# Mutating a nanobody against ribosomal protein uL29

The target is bacterial uL29, a small protein of the large ribosomal subunit. The site is mostly helical, with a few loop residues, and mixes hydrophobic side chains with lysines and glutamates.

Target sequence: MAFTKKVKQVYQNMTIEELKKELDKLTKEYISMNIQKSVKAPDNPMKIRNTRRLIALIKTLIREKELGIRK

Starting nanobody (VHH): QVQLQESGGGLEQAGDSLRLSCAASGLEAYYLSDGWFRQAPGKEREFVAYINTVYYTEYYTNSVKGRFTISRDNAKNTVYLQMNSLKPEDTAVYYCARGKSVIFSSDDAGYDYWGQGTQVTVSS

Here is the predicted structure of the unmutated complex.
Amino acid sequence: MAFTKKVKQVYQNMTIEELKKELDKLTKEYISMNIQKSVKAPDNPMKIRNTRRLIALIKTLIREKELGIRK
Amino acid sequence: QVQLQESGGGLEQAGDSLRLSCAASGLEAYYLSDGWFRQAPGKEREFVAYINTVYYTEYYTNSVKGRFTISRDNAKNTVYLQMNSLKPEDTAVYYCARGKSVIFSSDDAGYDYWGQGTQVTVSS
């Protein structure tokens, strides 16, 4: 399932700097969840997938703003 | 701009319940998480409770687990803190906070918008 309209709108309204900070936080969380997965089954395996998808969304938004396609 | 306003504070007796509310204007599309903090006289502000809108994950500081519940009414853009089994140690100014990040933080720096606070006083 795609993320809700609110989640997408919040990220679209962020500056490039804010998006980069959020990307860093999400990337660290994603790595942490993958380390835990190798030790024990995750409590919410959809959280790992959803985190990866958020990372991809944020990377796309950063790229679009840098190119001037998105304000 | 973003304005957060707490309400529902007051004077209660130990064992009683109280429900705090935090309403926001101008913020509907610009935050992903809600938190409650409190500051007792002479102490630093401390984390109380957290909820986000992506994973619906709730976190509580240990001293309030099982007694306090954070919840959200999306239609009213309002977050609540239900405080049951109040103790004198719960006496503090309670602040609501909202953040742009989906990642939990118990640190003030993890939040972008703050209310002015509401006093909760619990007597023996």
């Amino acid at each position: 399932m795609a993320f809700t309209k609110k989640v997408k709108q919040v990220y679209q309204n962020m500056t490039i700097e804010e998006l980069k900070k959020e990307l860093d936080k999400l990337t660290k969380e994603y790595i942490s969840m993958n380390i835990q997965k190798s030790v024990k089954a995750p409590d919410n395996p959809m959280k790992i997938r959803n985190t990866r998808r958020l990372i991809a969304l944020i990377k796309t938004l950063i790229r679009e703003k840098e190119l001037g396609i998105r304000k | 701009q973003v304005q957060l306003q707490e309400s529902g504070g007051g004077l209660e007796q130990a064992g009683d319940s109280l429900r705090l509310s935090c309403a926001a204007s101008g913020l509907e599309a610009y935050y992903l998480s809600d938190g409650w903090f409190r500051q007792a006289p002479g102490k630093e502000r401390e984390f109380v409770a957290y909820i986000n809108t992506v994973y619906y994950t709730e976190y509580y500081t240990n001293s309030v687990k099982g007694r306090f519940t954070i919840s959200r009414d999306n239609a009213k853009n309002t977050v609540y803190l239900q405080m049951n089994s109040l103790k004198p140690e719960d006496t503090a100014v309670y602040y609501c906070a909202r953040g742009k990040s989906v990642i939990f933080s118990s640190d003030d720096a993890g939040y972008d918008y703050w209310g002015q606070g509401t006093q909760v006083t619990v007597s023996s």

Every structure and binding outcome here is a computed prediction, with no experimental measurement behind it. Numbering runs sequentially along each chain rather than following an antibody scheme.

At the start, the binder's CDR1 sets Tyr31 against target Lys6, and Leu32 against target Val7, Val10 and Tyr11. In CDR2, Tyr55 meets target Lys47 and Thr51. CDR3 runs from Lys100 to Ile103 along target Met14, Glu18, Glu22, Lys25, Leu26 and Glu29. Each trial mutates the working design, meaning the best so far, and is compared with it.

## Trial 1

The sequence containing V54F and I103W is predicted to bind the target far more loosely. In the working design, CDR2 Val54 grazes target Val7 and Leu54, while CDR3 Ile103 rests on target Lys25, Leu26 and Glu29. The variant has no reliable pose. Either aromatic ring may be too large for its place.

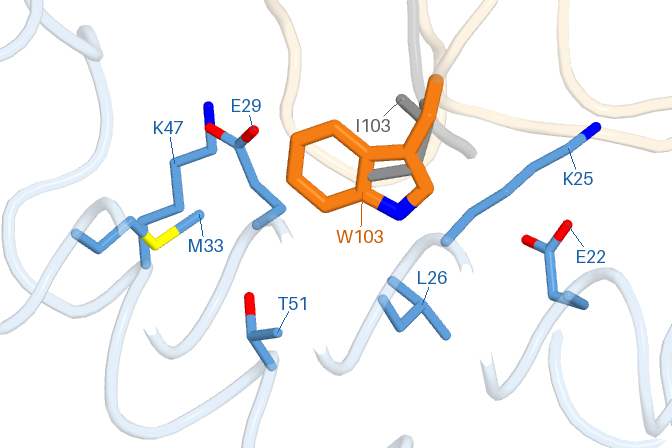
I103W near target Lys25, Leu26 and Glu29, with the old side chain gray, the new one orange and target residues blue. Throughout, dashed lines are the polar contacts of just the one model drawn; some don't hold up in repeat predictions, and the text doesn't count them.

## Trial 2

In our computational screen, Y30F, Y31N and K100L together weaken binding. Binder Tyr30 only brushes the target, but Tyr31 leans on target Lys6, and Lys100 lies against target Met14 while forming a salt bridge with Glu18. Leucine cannot make that bridge, a plausible cost, though the variant docks too uncertainly to assign blame.

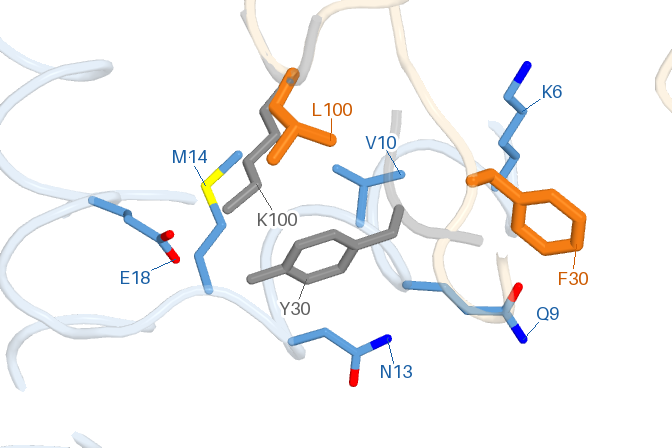
K100L and Y30F, with target Val10, Asn13, Met14 and Glu18.

## Trial 3

The T57D variant is predicted to bind more strongly. Thr57, in CDR2, has no steady contact with the target, whereas aspartate forms a salt bridge with target Lys47. Pairing that positive charge is the likely source of the gain. T57D enters the working design.

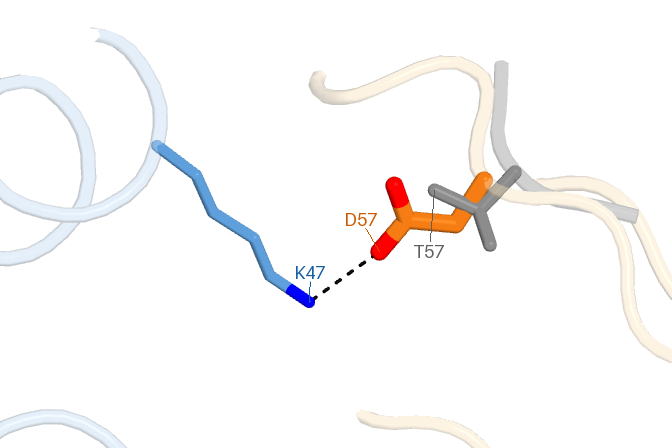
T57D beside target Lys47.

## Trial 4

With Y31R, V54F and S101K, predicted affinity sinks far below that of the working design, and no convincing pose emerges. Binder Val54 sits against target Phe3 and Val7, where a ring could be crowded. Lysine may also spoil the hydrogen bond from binder Ser101 to target Glu22, and Arg31 would bring positive charge near target Lys6.

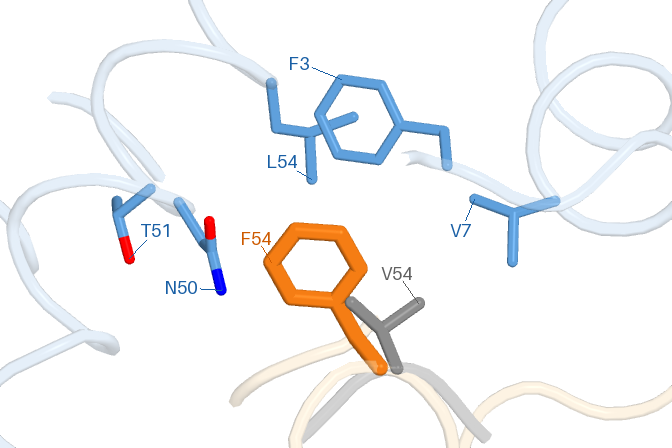
V54F among target Phe3, Val7 and Leu54.

## Trial 5

The A29V, Y30R and Y55P variant loses much of its predicted affinity and cannot be placed with confidence. Binder Ala29 has a backbone hydrogen bond to target Asn13, and Tyr30 is peripheral. Tyr55 lies on target Lys47 and Asn50 and hydrogen-bonds to Thr51; proline would give up that reach and might distort CDR2.

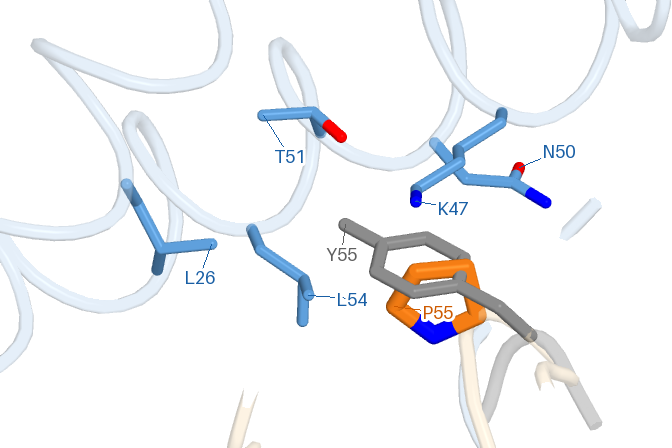
Y55P laid onto the earlier design's pose, with target Lys47, Asn50 and Thr51.

## Trial 6

The sequence containing Y55W is expected to bind about as tightly as before. Tryptophan keeps the packing on target Lys47 and Asn50, gives up the hydrogen bond to Thr51 and reaches Leu54. Added hydrophobic contact may offset the lost bond. The working design keeps Tyr55.

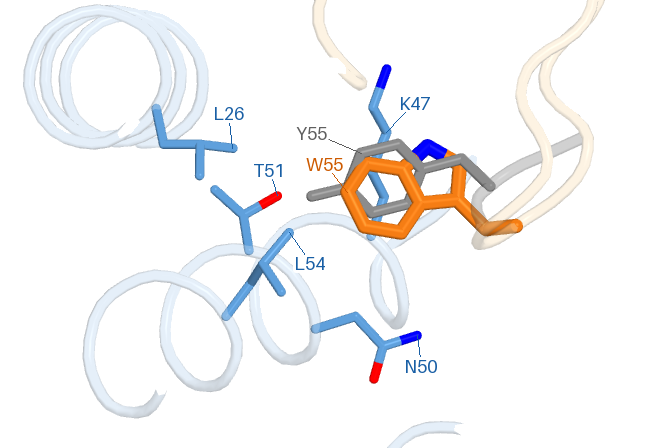
Y55W with target Lys47, Asn50, Thr51 and Leu54.

## Trial 7

Our screen predicts that Y55L with I103V strengthens binding. Binder Leu55 still covers target Lys47 and Asn50, and packs against Thr51 instead of hydrogen-bonding to it. Val103 holds target Lys25 and Leu26 but leaves Glu29.

Nearby, the binder's Val54 backbone gains a hydrogen bond to target Asn50, Tyr56 settles on target Met46, and Asp57 rests against target Lys47. The smaller side chains may let CDR2 seat more closely, although neither is tested alone. Both are carried forward.

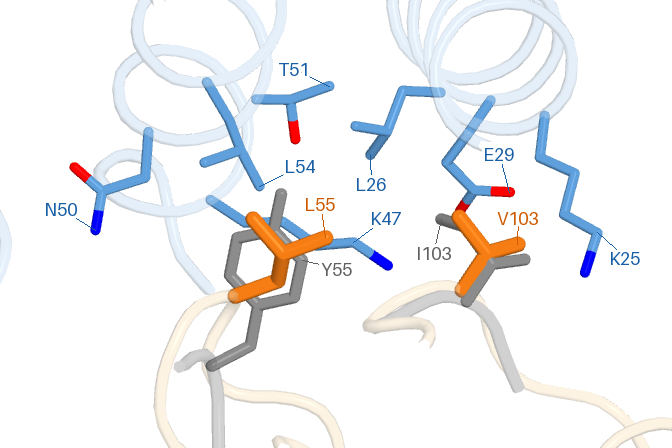
Y55L and I103V, with target Lys25, Leu26, Lys47, Asn50 and Thr51.

## Trial 8

The variant with E28P and V102A is predicted to bind about as strongly. Proline drops the faint contact of binder Glu28 with target Lys6 and Val10. Ala102 loses target Leu26 but keeps the backbone hydrogen bond to Glu22, while binder Tyr30 gains contact with target Val10. These small changes may balance, and neither mutation is kept.

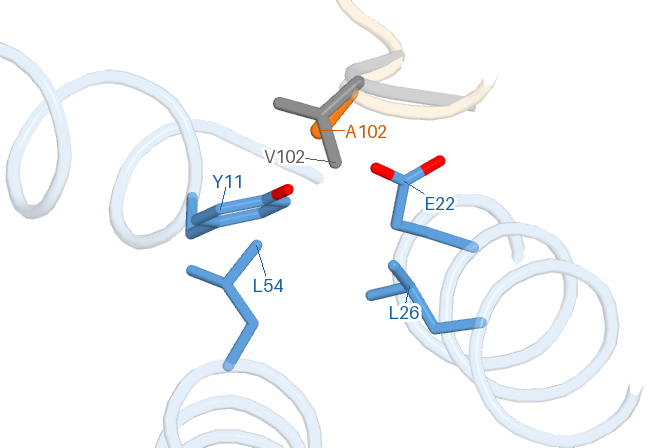
V102A near target Glu22 and Leu26.

## Trial 9

For L32R with L55Q, computed affinity falls far below the working design's, with no dependable pose. Binder Leu32 covers target Val7, Val10 and Tyr11, a hydrophobic patch likely to suit a charge poorly. Glutamine also makes position 55 polar where leucine packs against target Lys47, Asn50 and Thr51.

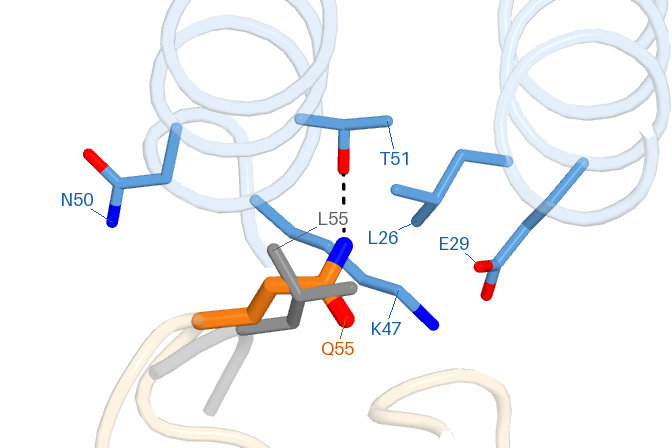
L55Q with target Lys47, Asn50 and Thr51.

## Trial 10

The V102A variant keeps its predicted affinity. Alanine again loses target Leu26 and retains the bond to Glu22, which needs only the backbone. In CDR2, Val54's bond to target Asn50 and Tyr56's contact with target Met46 also lapse, at no evident cost. Valine stays, though its side chain seems dispensable.

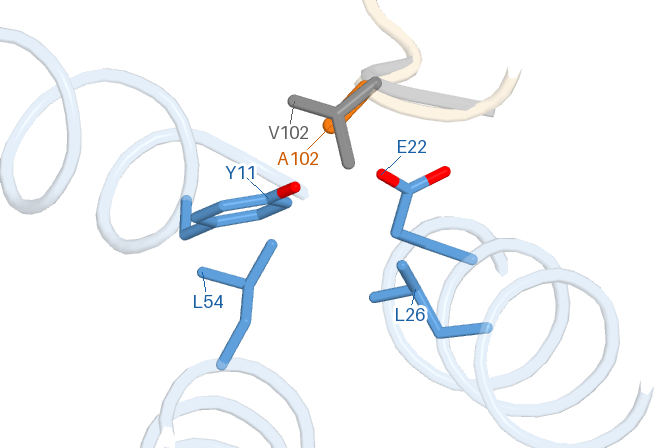
V102A alone, with target Glu22, Leu26 and Leu54.

## Trial 11

The sequence containing A29S and V102A binds with roughly unchanged tightness in the model. Alanine or serine, binder position 29 only skims the target around Val10. Ala102 behaves as before, the same CDR2 contacts lapse, and binder Val54 picks up target Val7. Serine appears to add nothing, and neither mutation is adopted.

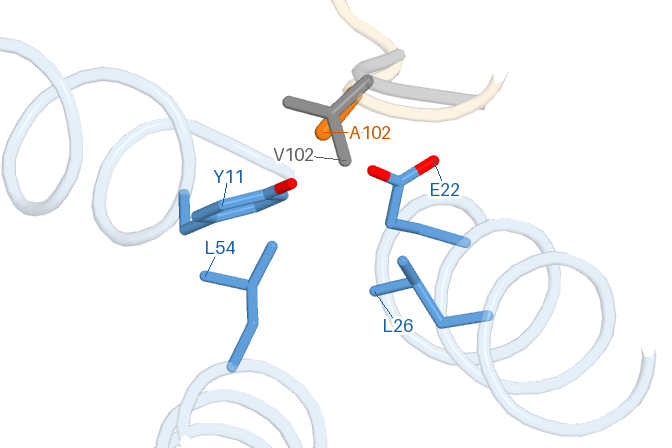
V102A with target Tyr11, Glu22 and Leu26.

## Trial 12

In the screen, Y56F is predicted to leave binding about the same. Binder Tyr56 lies on target Asn44 and Met46 and hydrogen-bonds to Asn50; phenylalanine keeps only Met46. The hydroxyl therefore seems to contribute little. The working design is unchanged.

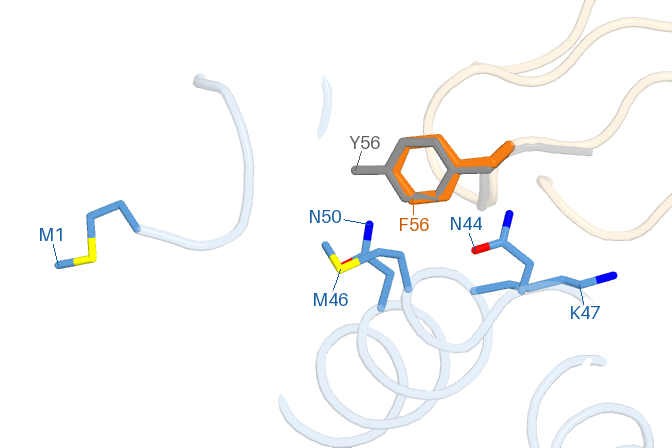
Y56F beside target Asn44, Met46 and Asn50.

## Trial 13

The E28Q, Y31K and V54M variant is expected to bind much less strongly, and its pose is unresolved. Binder Glu28 is marginal, but Tyr31 packs against target Lys6 and bonds to it through the backbone, so lysine here may be repelled. Methionine may also fit less neatly than Val54 beside target Phe3.

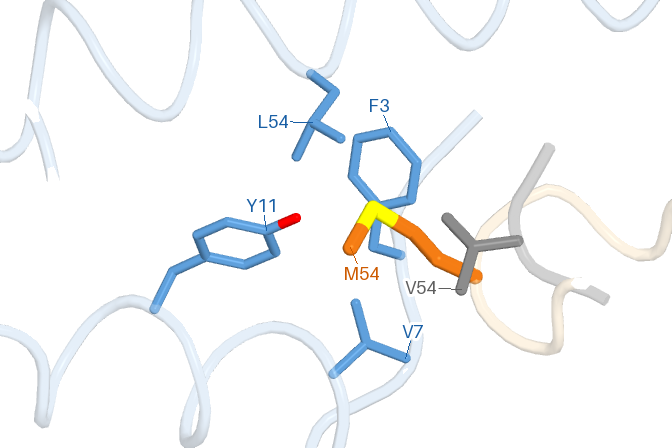
V54M near target Phe3, Val7 and Leu54.

## Trial 14

With L32F and L55I, modelled affinity drops far below the working design's. Binder Phe32 meets the same target residues as leucine: Val7, Val10 and Tyr11. Ile55 keeps target Lys47 and Asn50 but loses Thr51. Binder Val54 trades its bond to target Asn50 for contact with Val7, and Tyr56 gains a backbone bond to target Asn44. These modest shifts do not explain so large a drop; side-chain shape may matter.

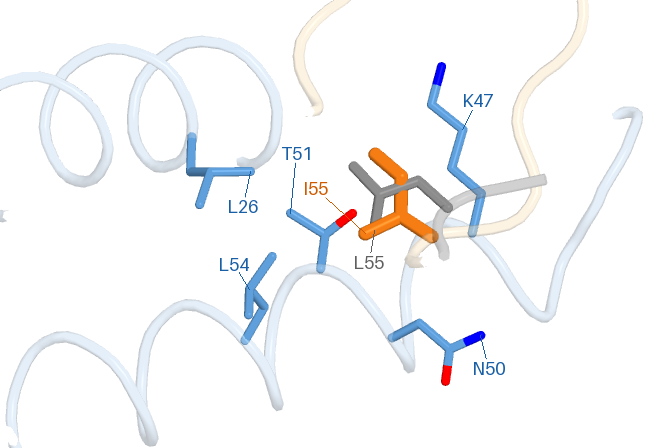
L55I with target Lys47, Asn50 and Thr51.

## Trial 15

The Y56L variant roughly keeps its computed affinity. Leucine gives up target Met46 and Asn50 and only grazes Asn44, while binder Val54 again swaps target Asn50 for Val7. A ring at position 56 thus seems optional, but leucine offers no gain and is not kept.

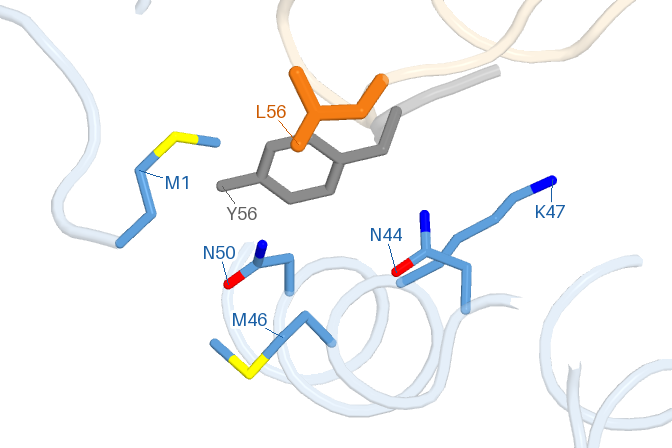
Y56L beside target Asn44, Met46 and Asn50.

## Trial 16

The sequence containing Y31L, V54I and Y56F is predicted to bind more tightly. Binder position 31 moves from target Lys6 to Val10, and neighboring Tyr30 now lies across target Lys6, Val7 and Val10. Ile54 adds target Val7 to Phe3 and keeps the backbone bond to Asn50. Phe56 rests on target Asn44 and Met46, without tyrosine's hydrogen bond. Binder framework Arg72 also no longer sits close to the like charge of target Lys6.

Fuller hydrophobic packing and less repulsion could explain the gain. Y56F alone was neutral, which points toward the other mutations without separating them. All three are carried forward.

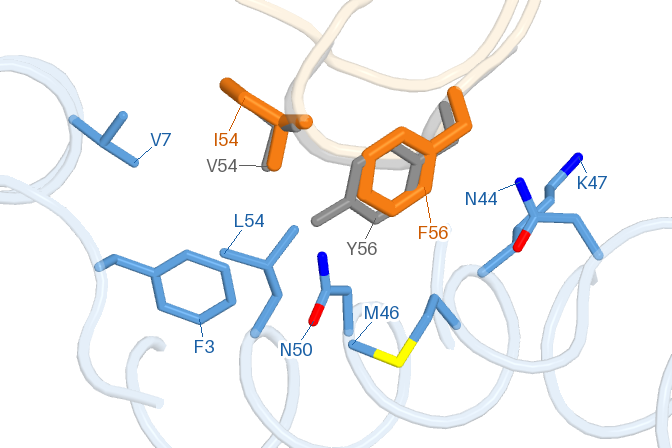
Y56F and V54I, with target Phe3, Val7, Asn44, Met46 and Asn50.

## Trial 17

Our screen predicts that E28K, L55Y and F56G together weaken binding. Binder Lys28 gains contact with target Asn13, and Tyr55 adds a hydrogen bond to the backbone of target Thr51. However, Gly56 leaves target Asn44 and Met46, Ile54 loses its bond to target Asn50, and Val102 lifts off target Leu26 and Leu54. The returning tyrosine or the flexible glycine may unsettle the fit.

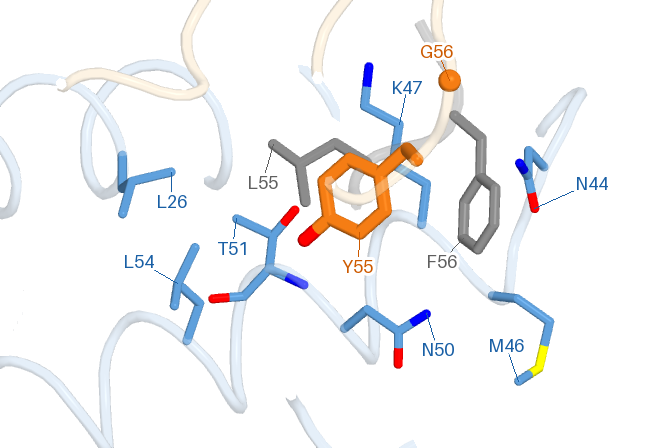
L55Y and F56G, with target Asn44, Met46, Lys47 and Thr51.

## Trial 18

The L32F, I54H and F56Y variant is expected to bind far less strongly and has no trustworthy pose. Histidine puts a polar ring where binder Ile54 meets target Phe3 and Val7, and Phe32 may again fit poorly on target Val7, Val10 and Tyr11. Tyr56, present in earlier working designs, is the least likely cause.

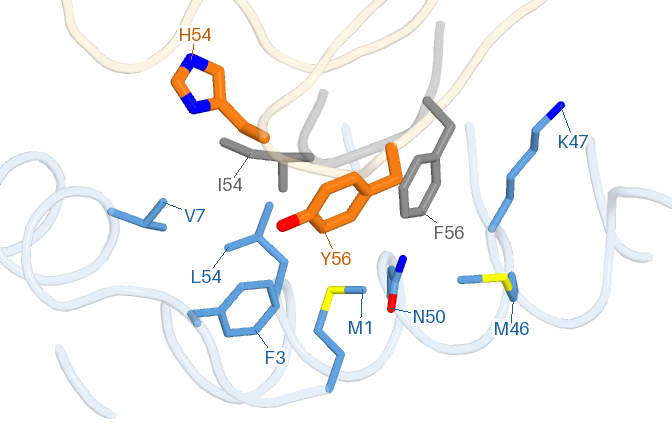
I54H and F56Y, with target Phe3, Val7, Met46 and Asn50.

## Trial 19

With Y30S, L32Y and Y59M, predicted affinity sinks far below the working design's, and the pose is again uncertain. Serine removes the binder ring covering target Lys6, Val7 and Val10, while Tyr32 adds bulk on the adjoining patch. Both seem likelier causes than replacing binder Tyr59, which only brushes target Lys47.

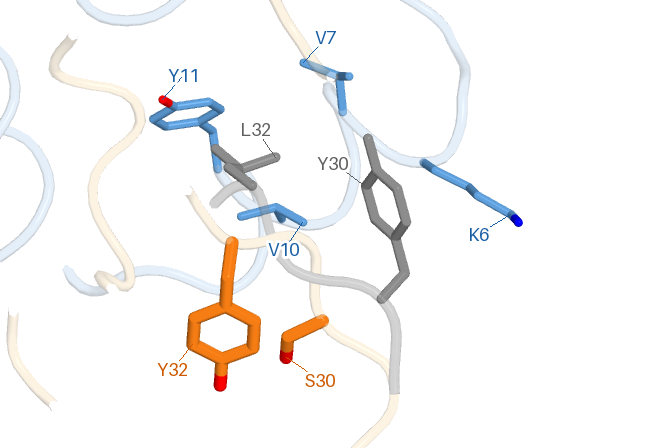
L32Y and Y30S, with target Lys6, Val7, Val10 and Tyr11.

## The final design

The best design comes from trial 16 and carries Y31L, V54I, Y55L, Y56F, T57D and I103V. It is predicted to bind far better than the start, with moderate confidence in the modelled interface.

Final sequence: QVQLQESGGGLEQAGDSLRLSCAASGLEAYLLSDGWFRQAPGKEREFVAYINTILFDEYYTNSVKGRFTISRDNAKNTVYLQMNSLKPEDTAVYYCARGKSVVFSSDDAGYDYWGQGTQVTVSS

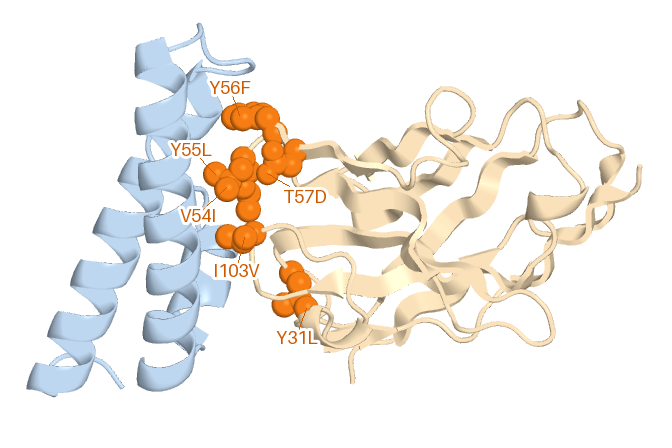
The final complex, with the target pale blue, the binder pale orange and side chains that differ from the start as orange spheres.

## What this target wants from a binder

The predictions favor hydrophobic cover for target Phe3, Val7, Val10 and Tyr11, supplied by binder Tyr30, Leu31, Leu32 and Ile54. Leucine at 32 and valine or isoleucine at 54 look safest. Every other residue tried there accompanies a large predicted loss, though always alongside other mutations.

Further along CDR2, they favor leucine at 55 against target Lys47 and Asn50, and aspartate at 57 to pair with Lys47, the only gain traced to a single mutation. Position 56, beside target Asn44 and Met46, accepts tyrosine, phenylalanine or leucine.

In CDR3, the favored design keeps Lys100 paired with target Glu18, Ser101 and the backbone of 102 bonded to target Glu22, and a compact valine at 103 on target Lys25 and Leu26. Position 102 tolerates alanine.

With the caution that mutations made together share the blame, the predictions argue against rings at 32 and 54, positive charge at 30 to 32 near target Lys6, proline, glutamine or isoleucine at 55, glycine at 56 and tryptophan at 103.